# Designing a minibinder for an ABM domain-containing protein

The target is a bacterial ABM domain-containing protein.

Target sequence: MVDNCVSIHPYFVIKPGCSDQFREVCKKFISKTSSEQGCLYYGFSFAGHQAFCREGYVDADAALLHLDNVGVVIQEALQYAEIERLEIHGNADQLDILKEKVAALNPVLFTLEQGFRH

Starting binder sequence: VKLMDVTGSRRLALNILRMYLFFAQKHPENAKKLREAIERVEASDAIIAEVEVEVDNPKRAYDLDNLSGYTLTITLFQPGGSGRVIIEVELN

Modelled complex:
């Protein structure tokens, strides 16, 4: 079975005093993402002033559609947080589809070589 | 109208410029201006930069591929001797 899942791994650092505002922005991310048929899972995890989005998409095209869909919300999030690191994980074929289109965001690309997904 | 008026680190400035570059990548002139701004931020300890790009849909200010009648101005300023960058994004 081929796993074409593309996962996006944004690591946020919430600005001092902006925890409530950042969490309100997370609700907007969830609202816009909840209608995406290609989204497999989506949620925000917190460790103190650090935040992370657990997000996966059926393929590279679905991941790109997501980035387009939430662009306004990303702009709002950057008022309350910084992105410390951005990773995108997927098999070689899926990363080949997206890598030039996401290069502007300066992600670290992780090639999925072994594993499974039910 | 002012879309963003924030203070942060050099990292925040790069986050903002790279976001706009992602949405402008199909427009060669806008993408070039944004890449040059990113290079200036990466190369300098003192940041004074202004990037002006035209957009065509104010409801989608992040979509810099569609140019018509509006200008997005991104101003970056780092006060001397500080690690703070003042970022202002304005749609005109």
């Amino acid at each position: 079975m081929v796993d074409n899942c593309v996962s996006i791994h944004p690591y946020f650092v919430i600005k001092p005093g902006c925890s409530d505002q950042f969490r309100e922005v997370c609700k907007k991310f969830i609202s816009k993402t909840s209608s995406e048929q290609g989204c497999l899972y989506y949620g925000f995890s917190f460790a103190g002033h650090q935040a992370f989005c657990r997000e996966g998409y059926v393929d590279a095209d679905a991941a790109l559609l997501h980035l387009d869909n939430v662009g306004v919300v990303i702009q709002e999030a950057l008022q309350y947080a910084e992105i410390e690191r951005l990773e995108i994980h997927g098999n070689a074929d899926q990363l080949d589809i997206l890598k030039e289109k996401v290069a502007a965001l300066n992600p670290v690309l992780f090639t999925l070589e072994q594993g499974f997904r039910h | 109208v002012k879309l963003m008026d924030v203070t942060g680190s050099r990292r925040l400035a790069l986050n903002i410029l790279r976001m706009y570059l992602f949405f402008a990548q199909k427009h060669p002139e806008n993408a070039k201006k944004l890449r040059e701004a990113i290079e200036r931020v990466e190369a300098s300890d003192a940041i004074i930069a202004e990037v002006e790009v035209e957009v065509d849909n104010p409801k989608r200010a992040y979509d810099l591929d569609n140019l018509s009648g509006y200008t997005l101005t991104i101003t970056l300023f780092q006060p001397g001797g500080s690690g703070r960058v003042i970022i202002e994004v304005e749609l005109n």

Every structure and binding effect described here is computed by a prediction model, not measured in a laboratory.

## The binder's helix and neighboring strand

Problem: The first parent sequence is the starting binder, whose Ser9 hydrogen-bonds to target Glu82 and whose Leu12 rests against target Leu78 and Glu82. What does Ser9→Asp/Leu12→Val do to binding?

Solution: A large predicted decline. Asp9 puts a negative charge beside target Glu82, and the shorter Val12 only grazes the target. Repulsion and lost packing are both plausible causes.

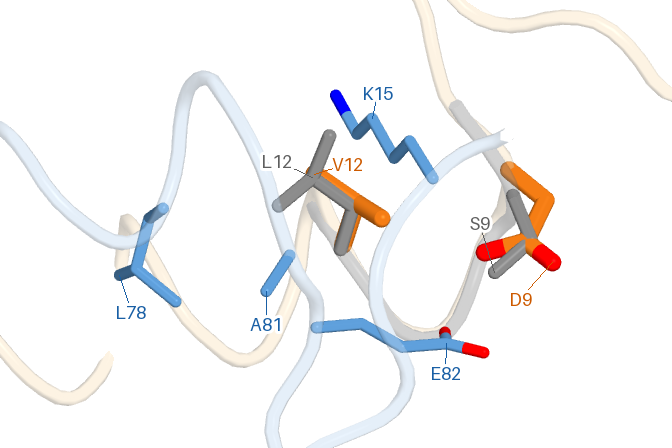
Ser9→Asp/Leu12→Val, with old side chains in gray, new ones in orange, and target Lys15, Leu78 and Glu82 in blue. Throughout, dashed lines are the polar contacts of just the one model drawn; the description keeps to bonds found in a majority of the models.

Problem: Near Leu12, binder Asn15 touches target Leu78 and Ile83 and hydrogen-bonds to the latter's backbone. How does predicted affinity change with Leu12→Glu/Asn15→Glu?

Solution: It holds about steady, so the parent sequence stays. Glu15 keeps the backbone bond, and Glu12 forms a salt bridge with target Lys15. That gain may offset placing two acids near target Glu82 and losing hydrogen bonds from binder Thr7 and Ser9.

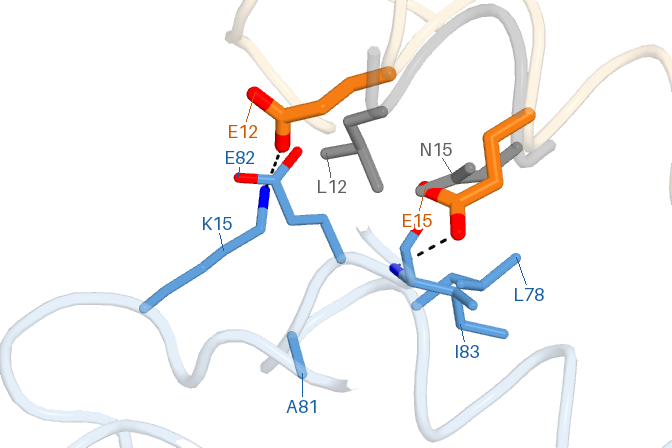
Leu12→Glu/Asn15→Glu beside target Lys15, Leu78, Glu82 and Ile83.

Problem: Binder Met19 lies against target Ile74 and Gln75, while binder Arg60 forms a salt bridge with target Asp68. Would binding suffer with Met19→Phe/Arg60→Asp?

Solution: No, it is predicted to stay level, and neither edit is kept. Phe19 retains both contacts and adds target Gly71, while Asp60 finds no stable partner. Either the salt bridge matters little or the ring compensates for its loss.

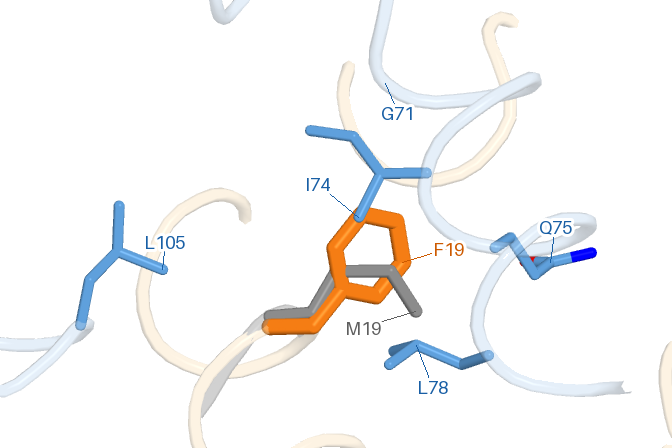
Met19→Phe among target Gly71, Ile74, Gln75 and Leu78.

Problem: Binder Arg11 pairs its charge with target Glu82 and touches Glu84, while binder Leu21 meets target Ala104. Is Arg11→His/Leu21→Val worth pursuing?

Solution: No, this mutant is predicted to bind far worse. It cannot be placed reliably on the target, so its contacts are unknown. Histidine is shorter than arginine and usually neutral, which may suit this acidic patch poorly, but Val21 could share the blame.

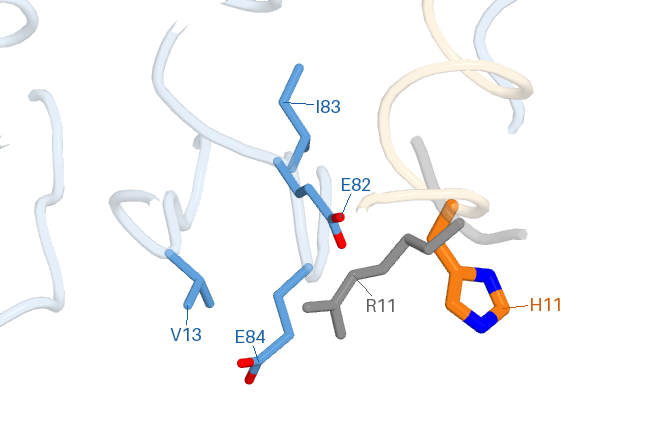
Arg11→His near target Glu82, Ile83 and Glu84, with the mutant overlaid on the parent sequence's pose.

Problem: On the binder's strand, Val6 touches target Gln79, and on its helix Met19 meets target Ile74 and Gln75. Is Val6→Thr/Met19→Leu any cause for worry?

Solution: No, it seems to leave predicted binding alone. Thr6 hydrogen-bonds to target Lys15 and the Gln79 backbone, and Leu19 keeps methionine's partners. The new bonds may merely replace bonds to water. The parent sequence is unchanged.

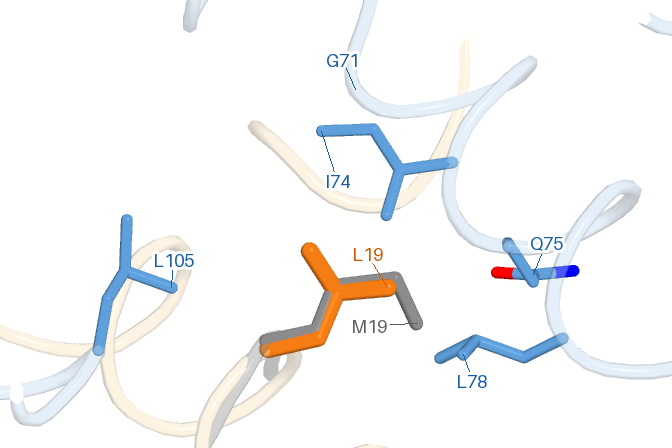
Met19→Leu facing target Ile74, Gln75 and Leu78.

Problem: Asn15→Asp/Met19→Leu repeats the leucine edit and alters the binder's amide beside target Leu78 and Ile83. Would this mutant be preferred over the parent sequence?

Solution: No, the parent sequence is predicted to bind far better. Both positions keep their partners, so the contacts do not explain the drop. Leu19 is tolerated in the previous mutant, which casts suspicion on Asp15, whose short side chain may hold its charge away from water more than glutamate's does.

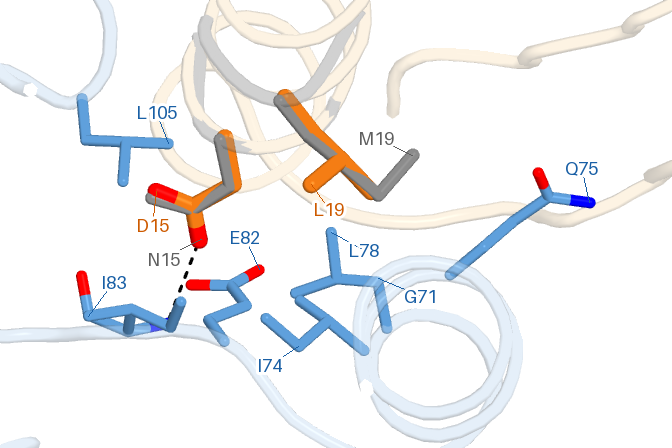
Asn15→Asp/Met19→Leu with target Ile74, Gln75, Leu78, Glu82 and Ile83.

Problem: Binder Asn15 bonds to the target's Ile83 backbone, and binder Phe23 covers target Asp68 and Gly71. What is the consequence of Asn15→Tyr/Phe23→Arg?

Solution: Essentially none in the prediction, and the edits are set aside. Tyr15 touches target Ile83 without the hydrogen bond, Arg23 forms a salt bridge and a backbone hydrogen bond with target Asp68, and binder Leu64 reaches target Gly71 and Val72. Gains and losses may cancel.

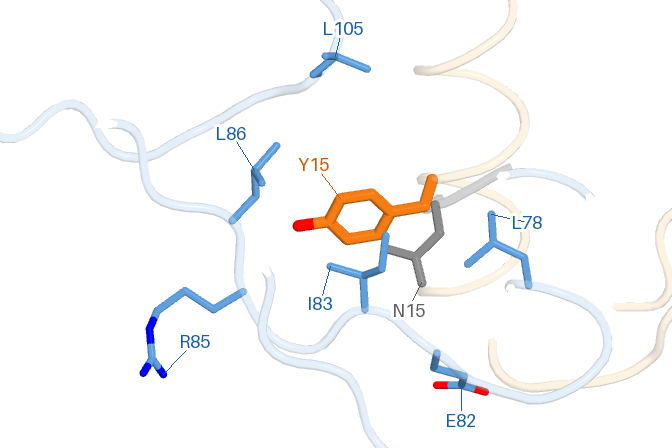
Asn15→Tyr near target Leu78, Glu82 and Ile83.

Problem: Binder Val6 meets target Gln79, and binder Leu12 sits against target Leu78 and Glu82. How does predicted affinity respond to Val6→Ala/Leu12→Asn?

Solution: It rises, and this mutant becomes the parent sequence. Asn12 hydrogen-bonds to target Lys15 and the Leu78 backbone while still touching Glu82. Ala6 only brushes the target. A neutral amide plausibly suits a site between opposite charges, though neither edit is tested alone.

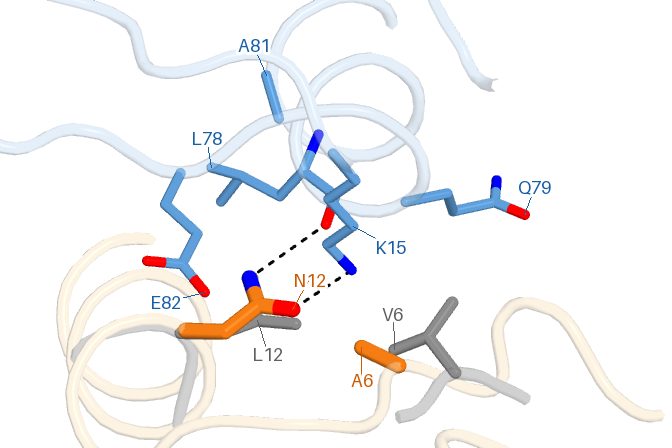
Val6→Ala/Leu12→Asn beside target Lys15, Leu78, Gln79 and Glu82.

## Around target Gln75 and the flanking patches

Problem: Binder Met4 lies across target Gln75 and Gln79, while the binder's own Ser82 sits in a loop with no lasting target contact. Would binding suffer with Met4→Phe/Ser82→Gly?

Solution: Yes, predicted binding suffers badly. Phe4 retains only target Gln75, and a new salt bridge from binder Arg11 to target Glu84 does not rescue the mutant. A rigid ring may fit less well than flexible methionine, or glycine may loosen the binder's fold.

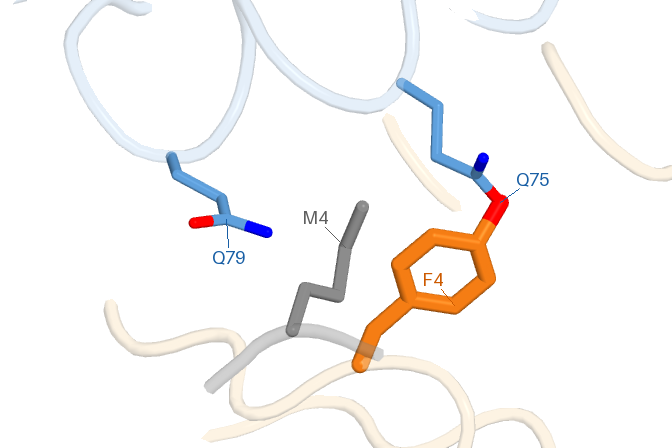
Met4→Phe next to target Gln75 and Gln79.

Problem: Binder Asn12 bonds to target Lys15 and Leu78, and binder Phe22 nestles among target Leu67, Lys101, Val102 and Leu105. Is Asn12→Tyr/Phe22→Val any cause for worry?

Solution: Yes, binding is predicted to worsen greatly. Tyr12 touches target Leu78 but loses both hydrogen bonds, and Val22 reaches only target Leu105. Valine probably underfills this largely hydrophobic patch, although either edit could drive the decline.

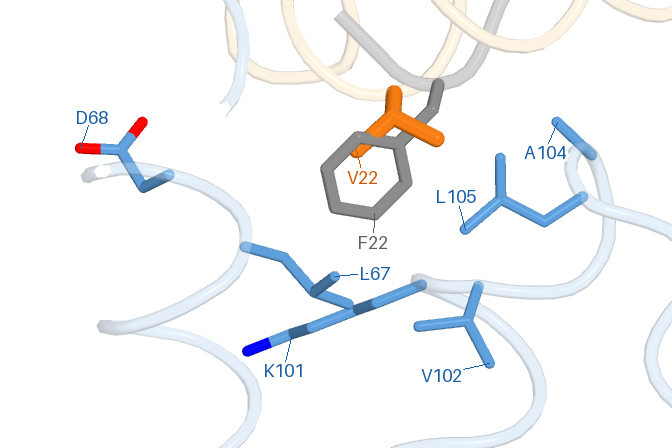
Phe22→Val among target Leu67, Lys101, Val102 and Leu105.

Problem: Binder Tyr20 hydrogen-bonds to target Gln75, while Glu54, on the binder's second strand, has no regular target partner. Is Tyr20→Phe/Glu54→Asp worth pursuing?

Solution: No, its predicted binding is much worse. Without the hydroxyl, Phe20 loses its hold on the target, and binder Met4 slips off target Gln79. The missing bond may contribute, but so may Asp54, since aspartate generally suits strands poorly.

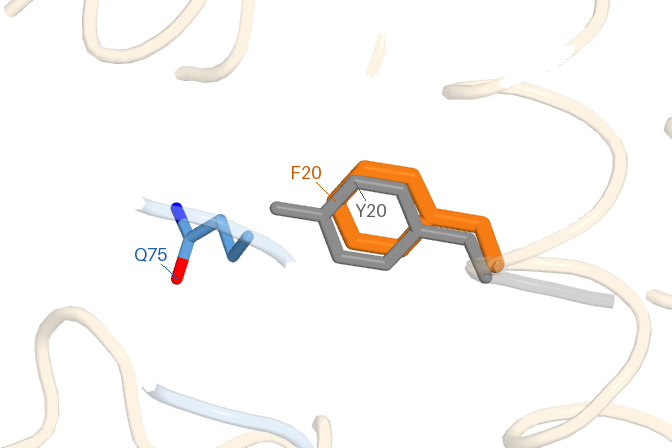
Tyr20→Phe opposite target Gln75.

Problem: Binder Arg11 forms a salt bridge with target Glu82, and binder Asn12 bonds to target Lys15 and Leu78. Would Arg11→His/Asn12→Met be preferred over the parent sequence?

Solution: No, the prediction strongly favors the parent sequence. His11 hydrogen-bonds to the target backbone at Ile83 and Glu84 but lacks the salt bridge. Met12 touches target Lys15, Ala81 and Glu82 without hydrogen bonds. Both His11 mutants fare poorly, suggesting arginine fits better, though each carries a second edit.

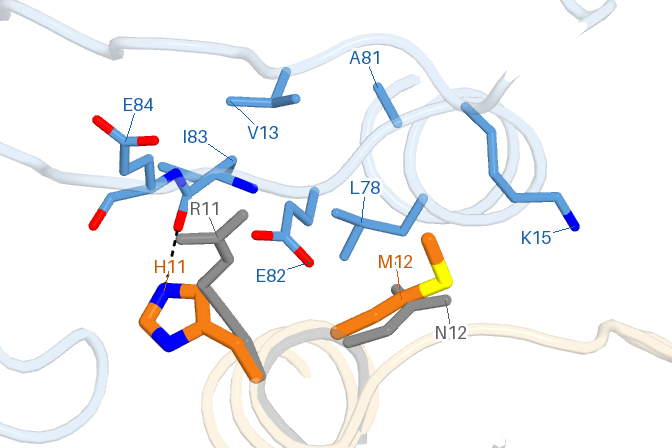
Arg11→His/Asn12→Met with target Lys15, Ala81, Glu82, Ile83 and Glu84.

## Along the target helix from Gly71 to Gln79

Problem: Binder Met19 now touches target Ile74, Gln75 and Leu78, and Tyr62, in a binder loop, rests on target Val72. What does Met19→Leu/Tyr62→Asp do to binding?

Solution: A predicted improvement, so both edits join the parent sequence. Leu19 meets target Ile74 and Gln75, Asp62 stays against target Val72, and binder Asp5 and Ala6 gain a backbone hydrogen bond and packing, respectively, with target Gln79. The edited residues' own contacts do not explain the gain; the binder may settle slightly differently.

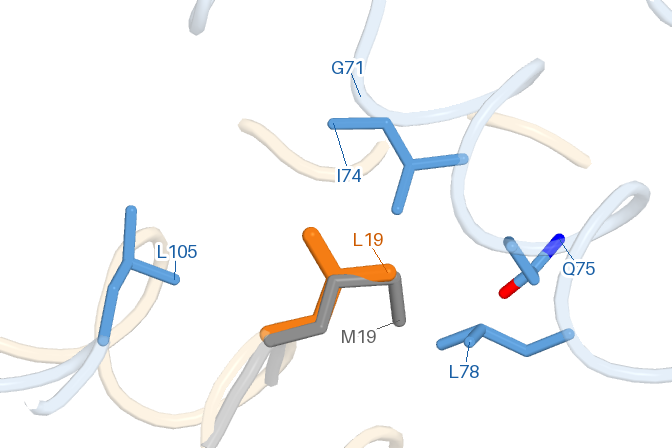
Met19→Leu against target Gly71, Ile74, Gln75 and Leu78.

Problem: Binder Ala6 touches target Gln79, and binder Asn12 bonds to target Lys15 and Leu78. How does predicted affinity change when Ala6→Val/Asn12→Leu restores the starting residues?

Solution: It holds roughly steady, and the parent sequence stays. Val6 touches target Gln79, Leu12 meets target Leu78 and Glu82, and binder Asp5 loses its backbone bond. Packing apparently can substitute for Asn12's hydrogen bonds, so the pair's earlier advantage seems to depend on the surrounding sequence.

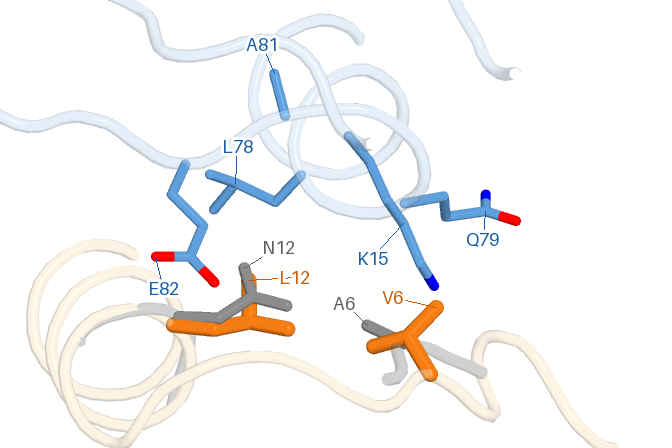
Ala6→Val/Asn12→Leu near target Lys15, Leu78, Gln79 and Glu82.

Problem: Binder Arg18 lies along target Leu105 and Asn106, and binder Tyr20 bonds to target Gln75. Would binding suffer with Arg18→Met/Tyr20→Leu?

Solution: No, it is expected to stay about the same, and the mutant is not adopted. Met18 keeps both contacts, suggesting that length matters more than charge there. Leu20 only skims target Gln75, so tyrosine's hydrogen bond appears dispensable here and may not account for the Tyr20→Phe/Glu54→Asp decline.

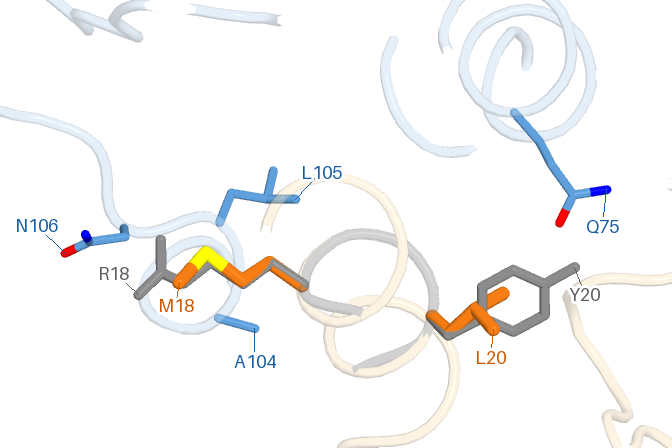
Arg18→Met/Tyr20→Leu with target Gln75, Ala104, Leu105 and Asn106.

Problem: Binder Asp5 bonds through its backbone to target Gln79, and binder Leu64 covers target Gly71 and Val72. Is Asp5→Glu/Leu64→Val any cause for worry?

Solution: No, predicted binding hardly moves, and the parent sequence stands. Glu5 keeps the backbone bond, which needs no particular side chain. Val64 makes only glancing contact and binder Phe23 leaves target Asp68, suggesting that this packing contributes little.

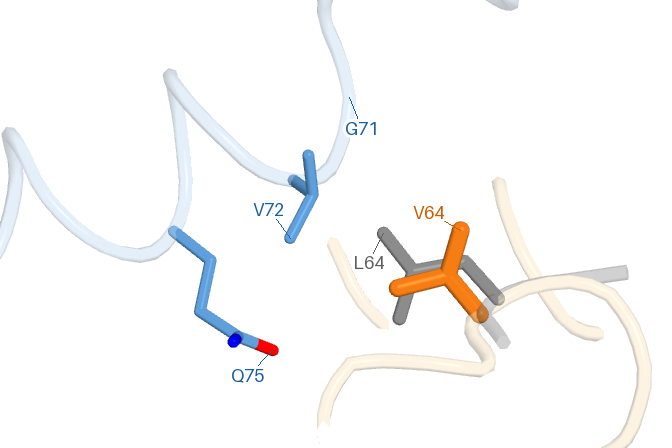
Leu64→Val beside target Gly71, Val72 and Gln75.

## The whole interface

The best design carries Val6→Ala/Leu12→Asn/Met19→Leu/Tyr62→Asp. It is predicted to bind far better than the starting binder, with a confidently modelled interface.

Final binder sequence: VKLMDATGSRRNALNILRLYLFFAQKHPENAKKLREAIERVEASDAIIAEVEVEVDNPKRADDLDNLSGYTLTITLFQPGGSGRVIIEVELN

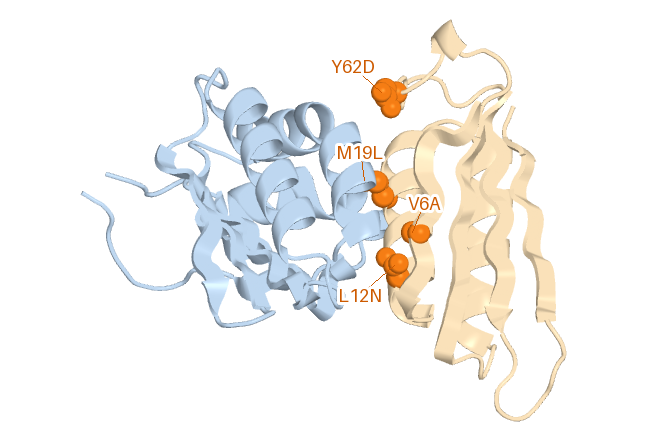
The final complex, with the target pale blue, the binder pale orange, and side chains that differ from the start as orange spheres.

Because every mutant pairs two edits, preferences at single positions are inferences. The predictions favor a binder helix with a polar beginning: Ser9 and a positive Arg11 facing target Glu82, and Asn12 bonding to target Lys15 and Leu78, though leucine can serve there alongside Val6. Farther along, they favor hydrophobic side chains, with Ile16 on target Leu78, Leu19 on target Ile74, and a large Phe22 among target Leu67, Val102 and Leu105. Outside the helix, the favored design keeps a flexible Met4 across target Gln75 and Gln79 and places Asp62 by target Val72.

Binder positions 5, 18, 23, 60 and 64 look more forgiving. In the pairings tried, the predictions disfavor aspartate at 9 or 15, histidine at 11, valine at 22, phenylalanine at 4 or 20, and valine, tyrosine or methionine at 12.